The site considered here on ThiS, a thiamine biosynthesis protein from Pseudomonadota, poses a mixed chemical problem. Its helices and loops set acidic and basic side chains among tyrosine rings and aliphatic groups, so an antibody has to cover nonpolar surface without stranding the charges beside it.

The target sequence: MPRIAFTTHLEALGPVDPTPYAARTVDELLKAVAADYPRITAYVLDDQRRVRKHIAIFVDDVMQPRETALATLLDDDSEVYVMQALSGG

The starting antibody Fv: VH: EVQLVESGGGLVKPGGSLRLSCAASGFTLGRYDMHWVRQTPEKRLEWVATILANEDTTYFPDSVKGRFTISRDNAKNSLYLQMNSLRAEDTAVYYCARGPSYDRSRGYYDLDVWGQGTTVTVSS VL: DIVMTQTPLSLSVTPGQPASISCKSSQRVQNFNGNNHLNWYLQKPGQSPQLLIYYASNRYSGVPDRFSGSGSGTDFTLKISRVEAEDVGVYYCMQDWTLEYTFGGGTKVEIK

This is the structural model for those sequences.
């Protein structure tokens, strides 16, 4: 199963230790996490289910473009990391 | 000092409208989730609106959805609640309250600062 | 909606004696990190509510250590080790497990 972790700044919103969930895409992964962390969707995705501009999603250390991140395919070795991408000012 | 001050309450007939304001001082309102919570005459607390930091996404319970709108003006450091199609059951003291800020490295607090409240009475 | 049930509805306490308030949620409000999304508020007479306890057991800044919170999952308790006159008011629990916040019905604490 792919694994997902959030930065410690987001520990109220998602797991901070790498946690496995059954999912074939980032979108399915976030839906599975939302069962354990119901607030996550509101803070990661907007009301049209697009990744918010201040959120960065990495798959195997590669940052995903915001517009296509949810459709990214995952395999059993995939490691997904979610953090706030703070704009510089 | 951190402070929230509500205004705009009053007496209104059923079906009428009011706009509540909440002025924030001592912190930057736009960095926080912000809420409206009301207290009924029976002293029950009910959440009525949320606006999230950053992209201003809004949430409402079914009881007010479609009738209430929450907004903020970060330049004025102020939060607003537009209430339309008011009903007798909307009679309450309305508080604005501060939610968390996720761009801080410490402290996760929800509803940690409350204003003094403003009274809305919906009566014929 | 997550229903928050508080007991008792009211308490009359001799000054200096302990008080205990129960809050039960209709579903679990604990995440995988172990955090309980359960908060306690006090509304003193003529005042707005103030935060006492967050994450079920952590005291907010400036809250005296005679206040303590405990519990996990669905069952939570607020204790006051020695009730003082300034502790009178209505105590509310609240869950922020989801963005659809719900409060308990309140527990009135008064001095006898």

All structures and outcomes here come from computer prediction, and real binding may differ. Numbering runs sequentially along each chain. Antibody residues are marked heavy-chain or light-chain, and unmarked residues belong to ThiS.

## Mutant 1

The substitutions are heavy-chain proline 100 to phenylalanine and heavy-chain arginine 104 to glutamine. The original residues only graze Arg39 and His9, respectively. This mutant is predicted to outperform the start and becomes the running best. The phenylalanine rests against Tyr43, while the glutamine finds no steady partner. Added packing is a plausible cause, although the two changes are not tested separately.

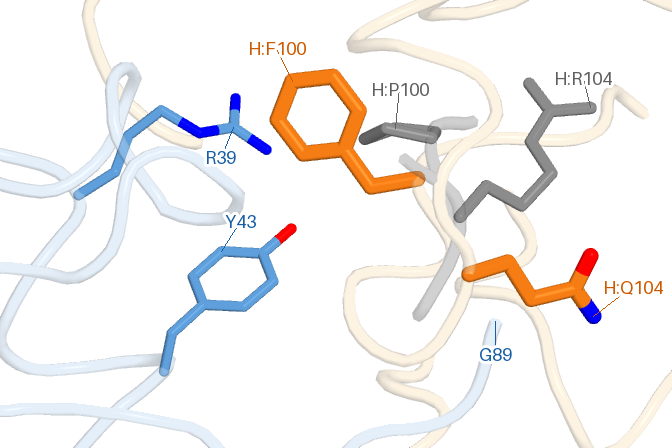
Heavy-chain proline 100 to phenylalanine and arginine 104 to glutamine, with old side chains gray, new ones orange, and target residues including Arg39 and Tyr43 blue. Only one of the repeated predictions is pictured each time, with dashes for its possible hydrogen bonds; the text goes by what most predictions agree on, which may be fewer bonds.

## Mutant 2

Here heavy-chain aspartate 103 to tyrosine accompanies light-chain asparagine 33 to leucine. The aspartate brushes Gln84, and the asparagine hydrogen-bonds to Tyr37 and the backbone of Glu11, Gly14 and Val16. The variant is expected to bind far less tightly and is set aside. No reliable pose emerges, but leucine's side chain cannot form hydrogen bonds, which may contribute.

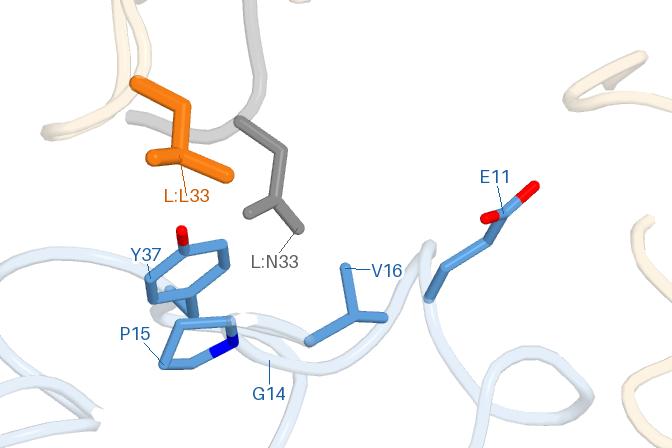
Light-chain asparagine 33 to leucine, with Glu11, Gly14, Val16 and Tyr37.

## Mutant 3

The binder is changed by heavy-chain asparagine 54 to phenylalanine and light-chain asparagine 31 to tyrosine. The first asparagine bonds to Arg52 through its backbone, and the second touches Tyr37. Enhanced binding is predicted, making this the running best. The phenylalanine meets His54, while the tyrosine spans Leu13, Tyr37, Pro38 and Arg39 and hydrogen-bonds to the Arg39 backbone. Heavy-chain Asp33 also gains a salt bridge to Arg39. Both rings probably cover surface that the small amides cannot reach.

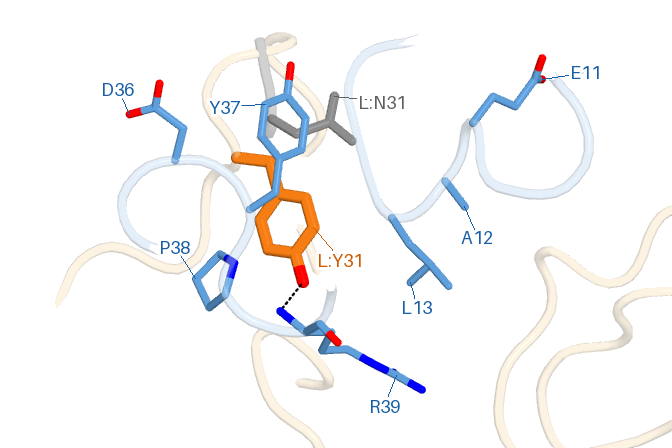
Light-chain asparagine 31 to tyrosine, with Leu13, Tyr37, Pro38 and Arg39.

## Mutant 4

Light-chain asparagine 33 to methionine and light-chain histidine 37 to leucine replace residues that lie against Tyr37 and skim Ala12, respectively. With both introduced, the computed verdict is severe impairment, and neither is kept. The new side chains find no stable contact, and heavy-chain Glu55 loses His54. Nonpolar groups seem to offer little without a surface to settle on.

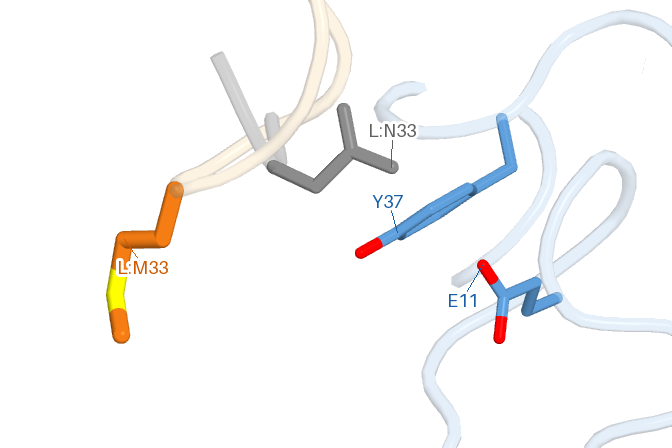
Light-chain asparagine 33 to methionine, with Glu11 and Tyr37.

## Mutant 5

Heavy-chain glutamate 55 to serine is paired with light-chain phenylalanine 32 to lysine. The glutamate forms a salt bridge with Arg52 and hydrogen bonds with His54 and the Lys53 backbone; the phenylalanine lies on Asp36 and Tyr37. Following these substitutions, modelled binding is looser, so the running best stands. Lysine retains the packing, whereas serine scarcely reaches Arg52, suggesting that the glutamate is the greater loss.

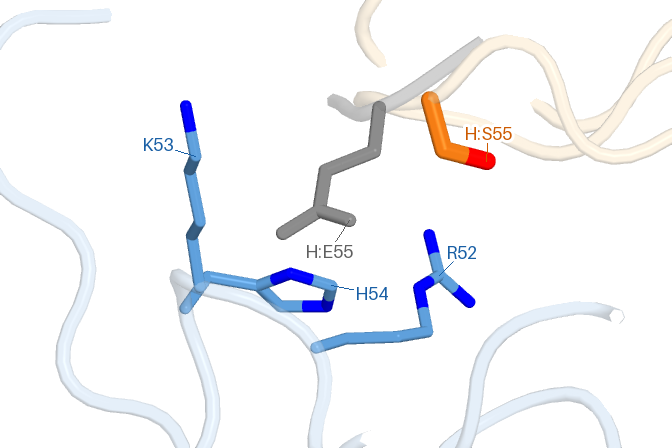
Heavy-chain glutamate 55 to serine, with Arg52, Lys53 and His54.

## Mutant 6

This mutant combines light-chain asparagine 33 to leucine, beside Tyr37, with light-chain aspartate 96 to arginine, at a salt bridge to Arg39. The pair greatly weakens predicted binding and is dropped. Leucine makes no lasting contact, and the new arginine puts positive charge next to Arg39, which also loses its bridge to heavy-chain Asp33. Repulsion is a likely contributor.

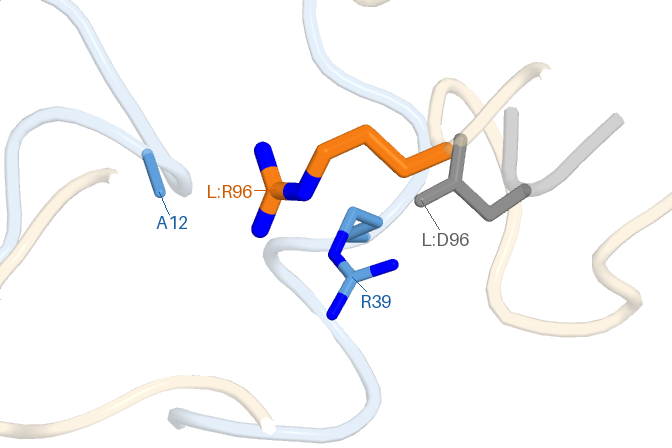
Light-chain aspartate 96 to arginine, with Ala12 and Arg39.

## Mutant 7

Heavy-chain tyrosine 102 to leucine replaces a ring touching Tyr43 and Gln84, and light-chain tryptophan 97 to isoleucine replaces one touching Pro38. This binder is predicted to underperform the running best and is discarded. Leucine contacts Leu13, Tyr43 and His54, and isoleucine keeps Pro38, but heavy-chain Glu55 loses its bonds to His54. The cost may therefore be partly indirect.

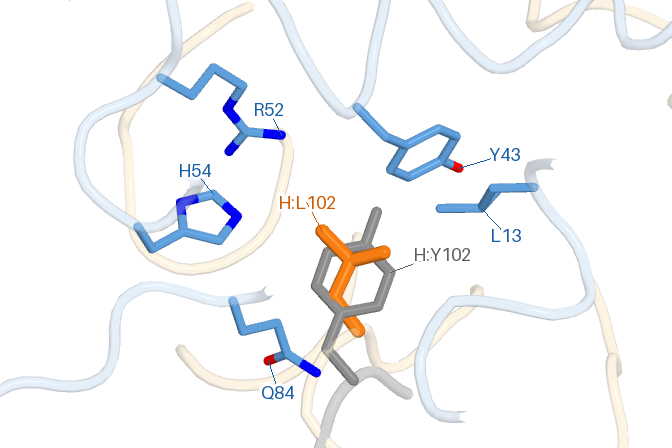
Heavy-chain tyrosine 102 to leucine, with Leu13, Tyr43, His54 and Gln84.

## Mutant 8

The substitutions are light-chain tyrosine 31 to glycine and light-chain tyrosine 55 to aspartate. The first ring covers Leu13 and Tyr37 through Arg39, while the second just reaches Ala12. The variant is expected to bind much less tightly and is not retained. Its placement is too uncertain to read contacts, though losing the broadly packed ring is a reasonable explanation.

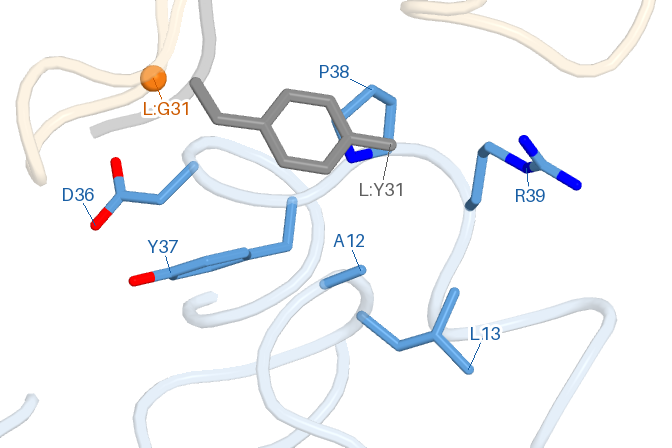
Light-chain tyrosine 31 to glycine, with Leu13, Tyr37, Pro38 and Arg39.

## Mutant 9

The binder is changed by heavy-chain leucine 52 to phenylalanine and light-chain threonine 98 to serine. The leucine sits among Ala42, Tyr43 and Arg52; the threonine grazes Pro38 and Arg39. A large predicted impairment follows, and the running best stays. Phenylalanine keeps Ala42 and Arg52 but loses Tyr43, and serine only brushes Arg39. A flat ring may fit this space less well than a branched chain, though the contacts hardly explain so large a drop.

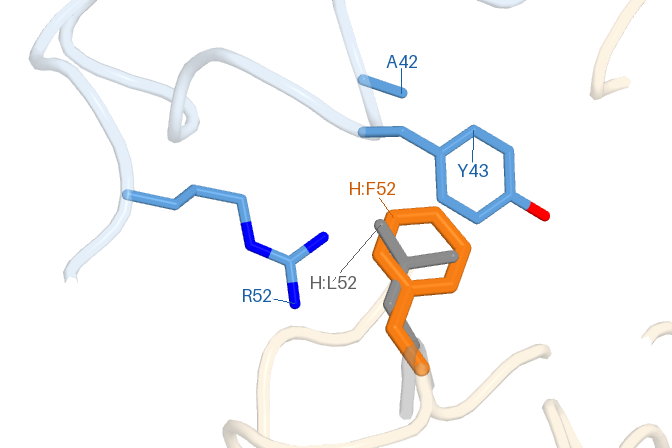
Heavy-chain leucine 52 to phenylalanine, with Ala42, Tyr43 and Arg52.

## Mutant 10

Light-chain asparagine 33 to leucine, next to Tyr37, now joins light-chain tyrosine 101 to lysine, which replaces a ring that touches and hydrogen-bonds to Arg39. If both are introduced, the computed verdict is much weaker binding, so neither carries forward. There is no dependable pose to inspect. Lysine might repel Arg39, but the leucine is also suspect, since each mutant carrying it fares badly.

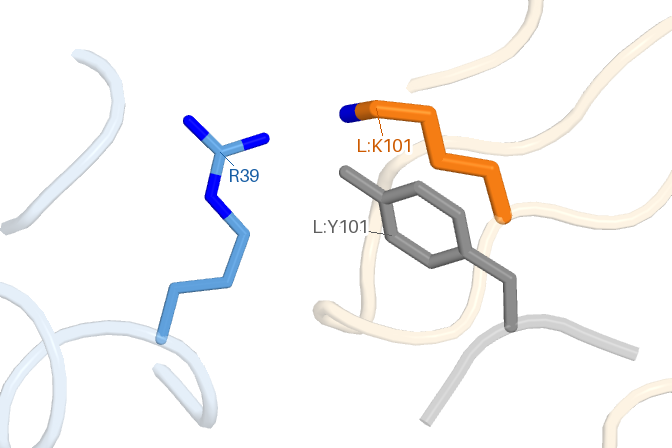
Light-chain tyrosine 101 to lysine, with Arg39.

## Mutant 11

Heavy-chain phenylalanine 100 to methionine comes with heavy-chain aspartate 110 to asparagine. The ring now lies against Leu13 and Arg39, and the aspartate forms a salt bridge with Arg39. After these changes, the binder is predicted to hold less tightly and is set aside. Both replacements make only glancing contact, and heavy-chain Asp33 and Leu52 lose Tyr43. Lost packing and lost charge pairing could each matter.

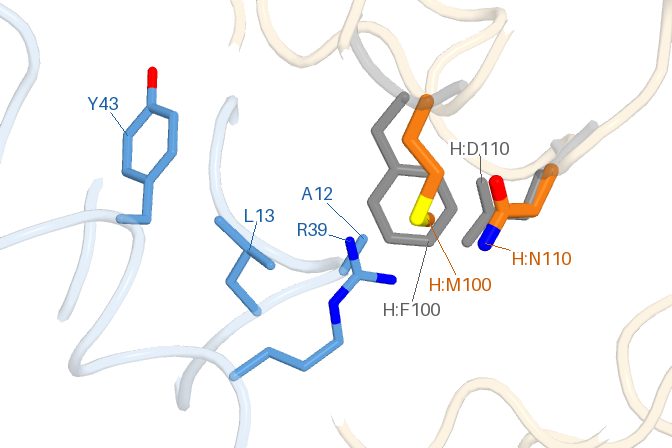
Heavy-chain phenylalanine 100 to methionine and aspartate 110 to asparagine, with Leu13, Arg39 and Tyr43.

## Mutant 12

Heavy-chain glutamate 55 to glutamine alters the partner of Arg52 through His54, and light-chain tyrosine 31 to methionine alters that of Leu13 and Tyr37 through Arg39. Together they sharply weaken modelled binding and are dropped. Glutamine still hydrogen-bonds to Arg52 but forms no salt bridge, and methionine retains only Tyr37. Similar bulk apparently does not make up for a charge or a ring.

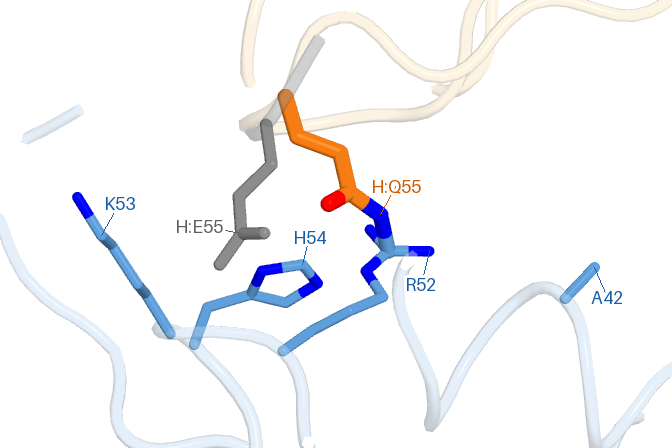
Heavy-chain glutamate 55 to glutamine, with Arg52, Lys53 and His54.

## Mutant 13

This binder carries heavy-chain aspartate 33 to tyrosine and heavy-chain threonine 57 to aspartate. The original aspartate bonds to Arg39 and Tyr43, and the threonine skims Asp46, Asp47 and Arg52. The mutant is predicted to fall far short of the running best, which stays. Without a trustworthy pose, chemistry suggests two causes: a missing salt bridge and a new acid near two target acids.

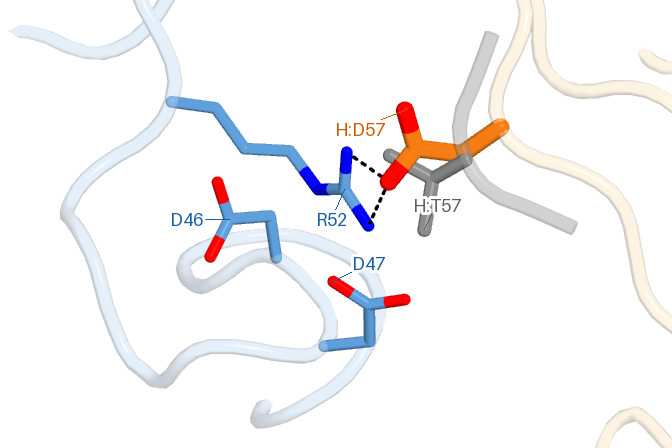
Heavy-chain threonine 57 to aspartate, with Asp46, Asp47 and Arg52.

## Mutant 14

Heavy-chain arginine 31 to glutamate accompanies light-chain phenylalanine 32 to lysine. The arginine has no steady target contact, and the phenylalanine touches Asp36 and Tyr37. The variant is expected to bind more tightly and becomes the running best. Lysine preserves those contacts and glutamate makes none, while heavy-chain Gln104 gains Thr8 and heavy-chain Thr57 gains Asp47. Longer-range electrostatics may help, but the substituted residues' own contacts do not explain the gain.

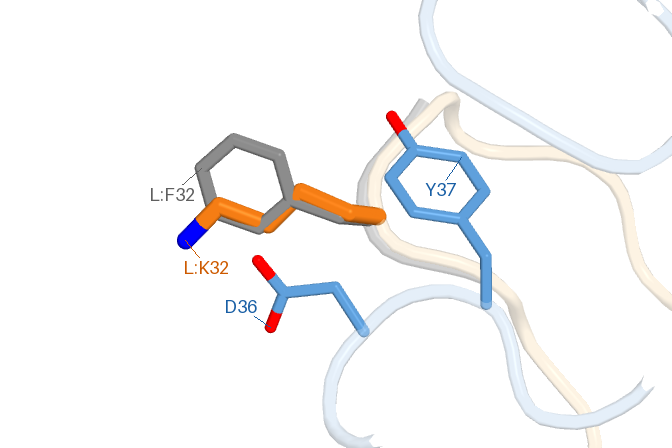
Light-chain phenylalanine 32 to lysine, with Asp36 and Tyr37.

## Mutant 15

The changes are heavy-chain tyrosine 108 to asparagine and light-chain lysine 32 to asparagine. The tyrosine touches His9 and Ala12 and hydrogen-bonds to the Thr8 and His9 backbone; the lysine lies on Asp36 and Tyr37. What follows is a predicted impairment, so both are discarded. Light-chain Asn32 adds a hydrogen bond to Asp36, but heavy-chain Asn108 keeps only Ala12, probably because it is too short to reach further.

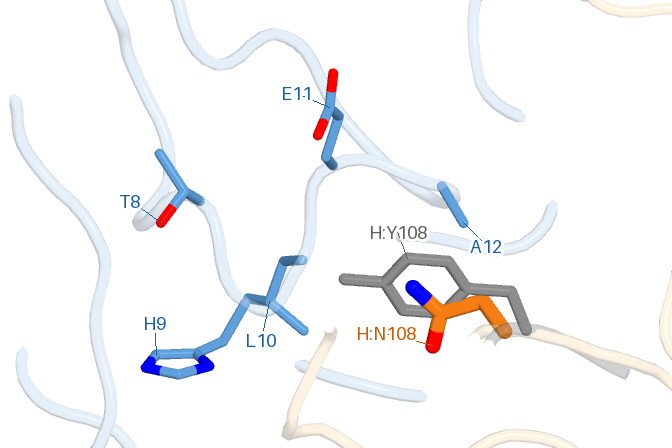
Heavy-chain tyrosine 108 to asparagine, with Thr8, His9 and Ala12.

## Mutant 16

Heavy-chain glutamine 104 to tyrosine replaces a residue bonded to Thr8 and His9, and light-chain tyrosine 31 to asparagine replaces the ring over Leu13 and Tyr37 through Arg39. With both introduced, the computed verdict is weaker binding, and neither is kept. The new tyrosine merely grazes His9, while the asparagine holds only Tyr37 and the Ala12 backbone. Heavy-chain Asp33 also loses its bridge to Arg39. Either shrunken footprint could be responsible.

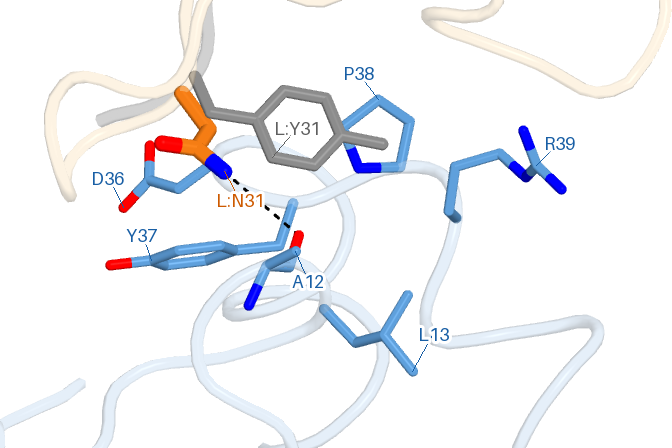
Light-chain tyrosine 31 to asparagine, with Ala12, Leu13, Tyr37 and Arg39.

## What the predictions favor

The overall best is mutant 14, which also inherits the substitutions of mutants 1 and 3. It is predicted to bind far better than the start, with a confidently modelled interface.

Its sequence: VH: EVQLVESGGGLVKPGGSLRLSCAASGFTLGEYDMHWVRQTPEKRLEWVATILAFEDTTYFPDSVKGRFTISRDNAKNSLYLQMNSLRAEDTAVYYCARGFSYDQSRGYYDLDVWGQGTTVTVSS VL: DIVMTQTPLSLSVTPGQPASISCKSSQRVQYKNGNNHLNWYLQKPGQSPQLLIYYASNRYSGVPDRFSGSGSGTDFTLKISRVEAEDVGVYYCMQDWTLEYTFGGGTKVEIK

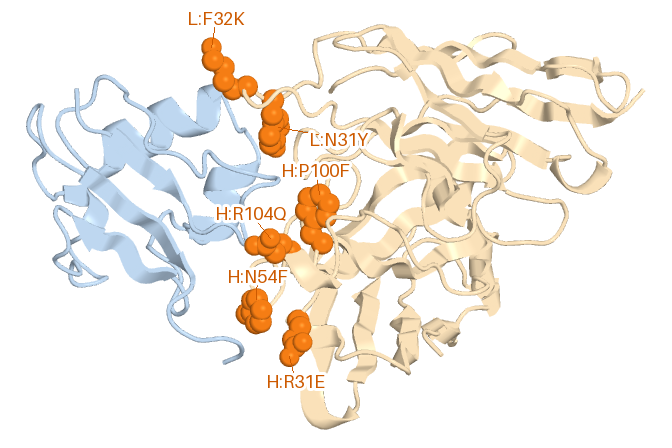
The whole final complex, with the target pale blue, the binder pale orange, and side chains that differ from the start as orange spheres.

Because substitutions come in pairs, preferences at single positions remain inferences. The predictions favor surrounding Arg39 with acids, at heavy-chain 33 and 110 and light-chain 96, and with aromatic rings, at heavy-chain 100 and light-chain 31 and 101. Tyrosine suits light-chain 31 particularly well, combining broad packing with a hydrogen bond to the target's backbone.

Along Arg52 to His54, they favor glutamate at heavy-chain 55, supported by heavy-chain Leu52 and Phe54. The loop from Thr8 to Leu13 is served by heavy-chain Tyr102, Gln104 and Tyr108, which together supply reach and hydrogen bonds. Beside Tyr37, light-chain 33 appears to prefer a small polar amide.

The changes to avoid are positive charge near Arg39, an acid facing Asp46 and Asp47, leucine or methionine at light-chain 33, neutralizing the salt-bridging acids, and trading well-packed rings for smaller or more flexible side chains.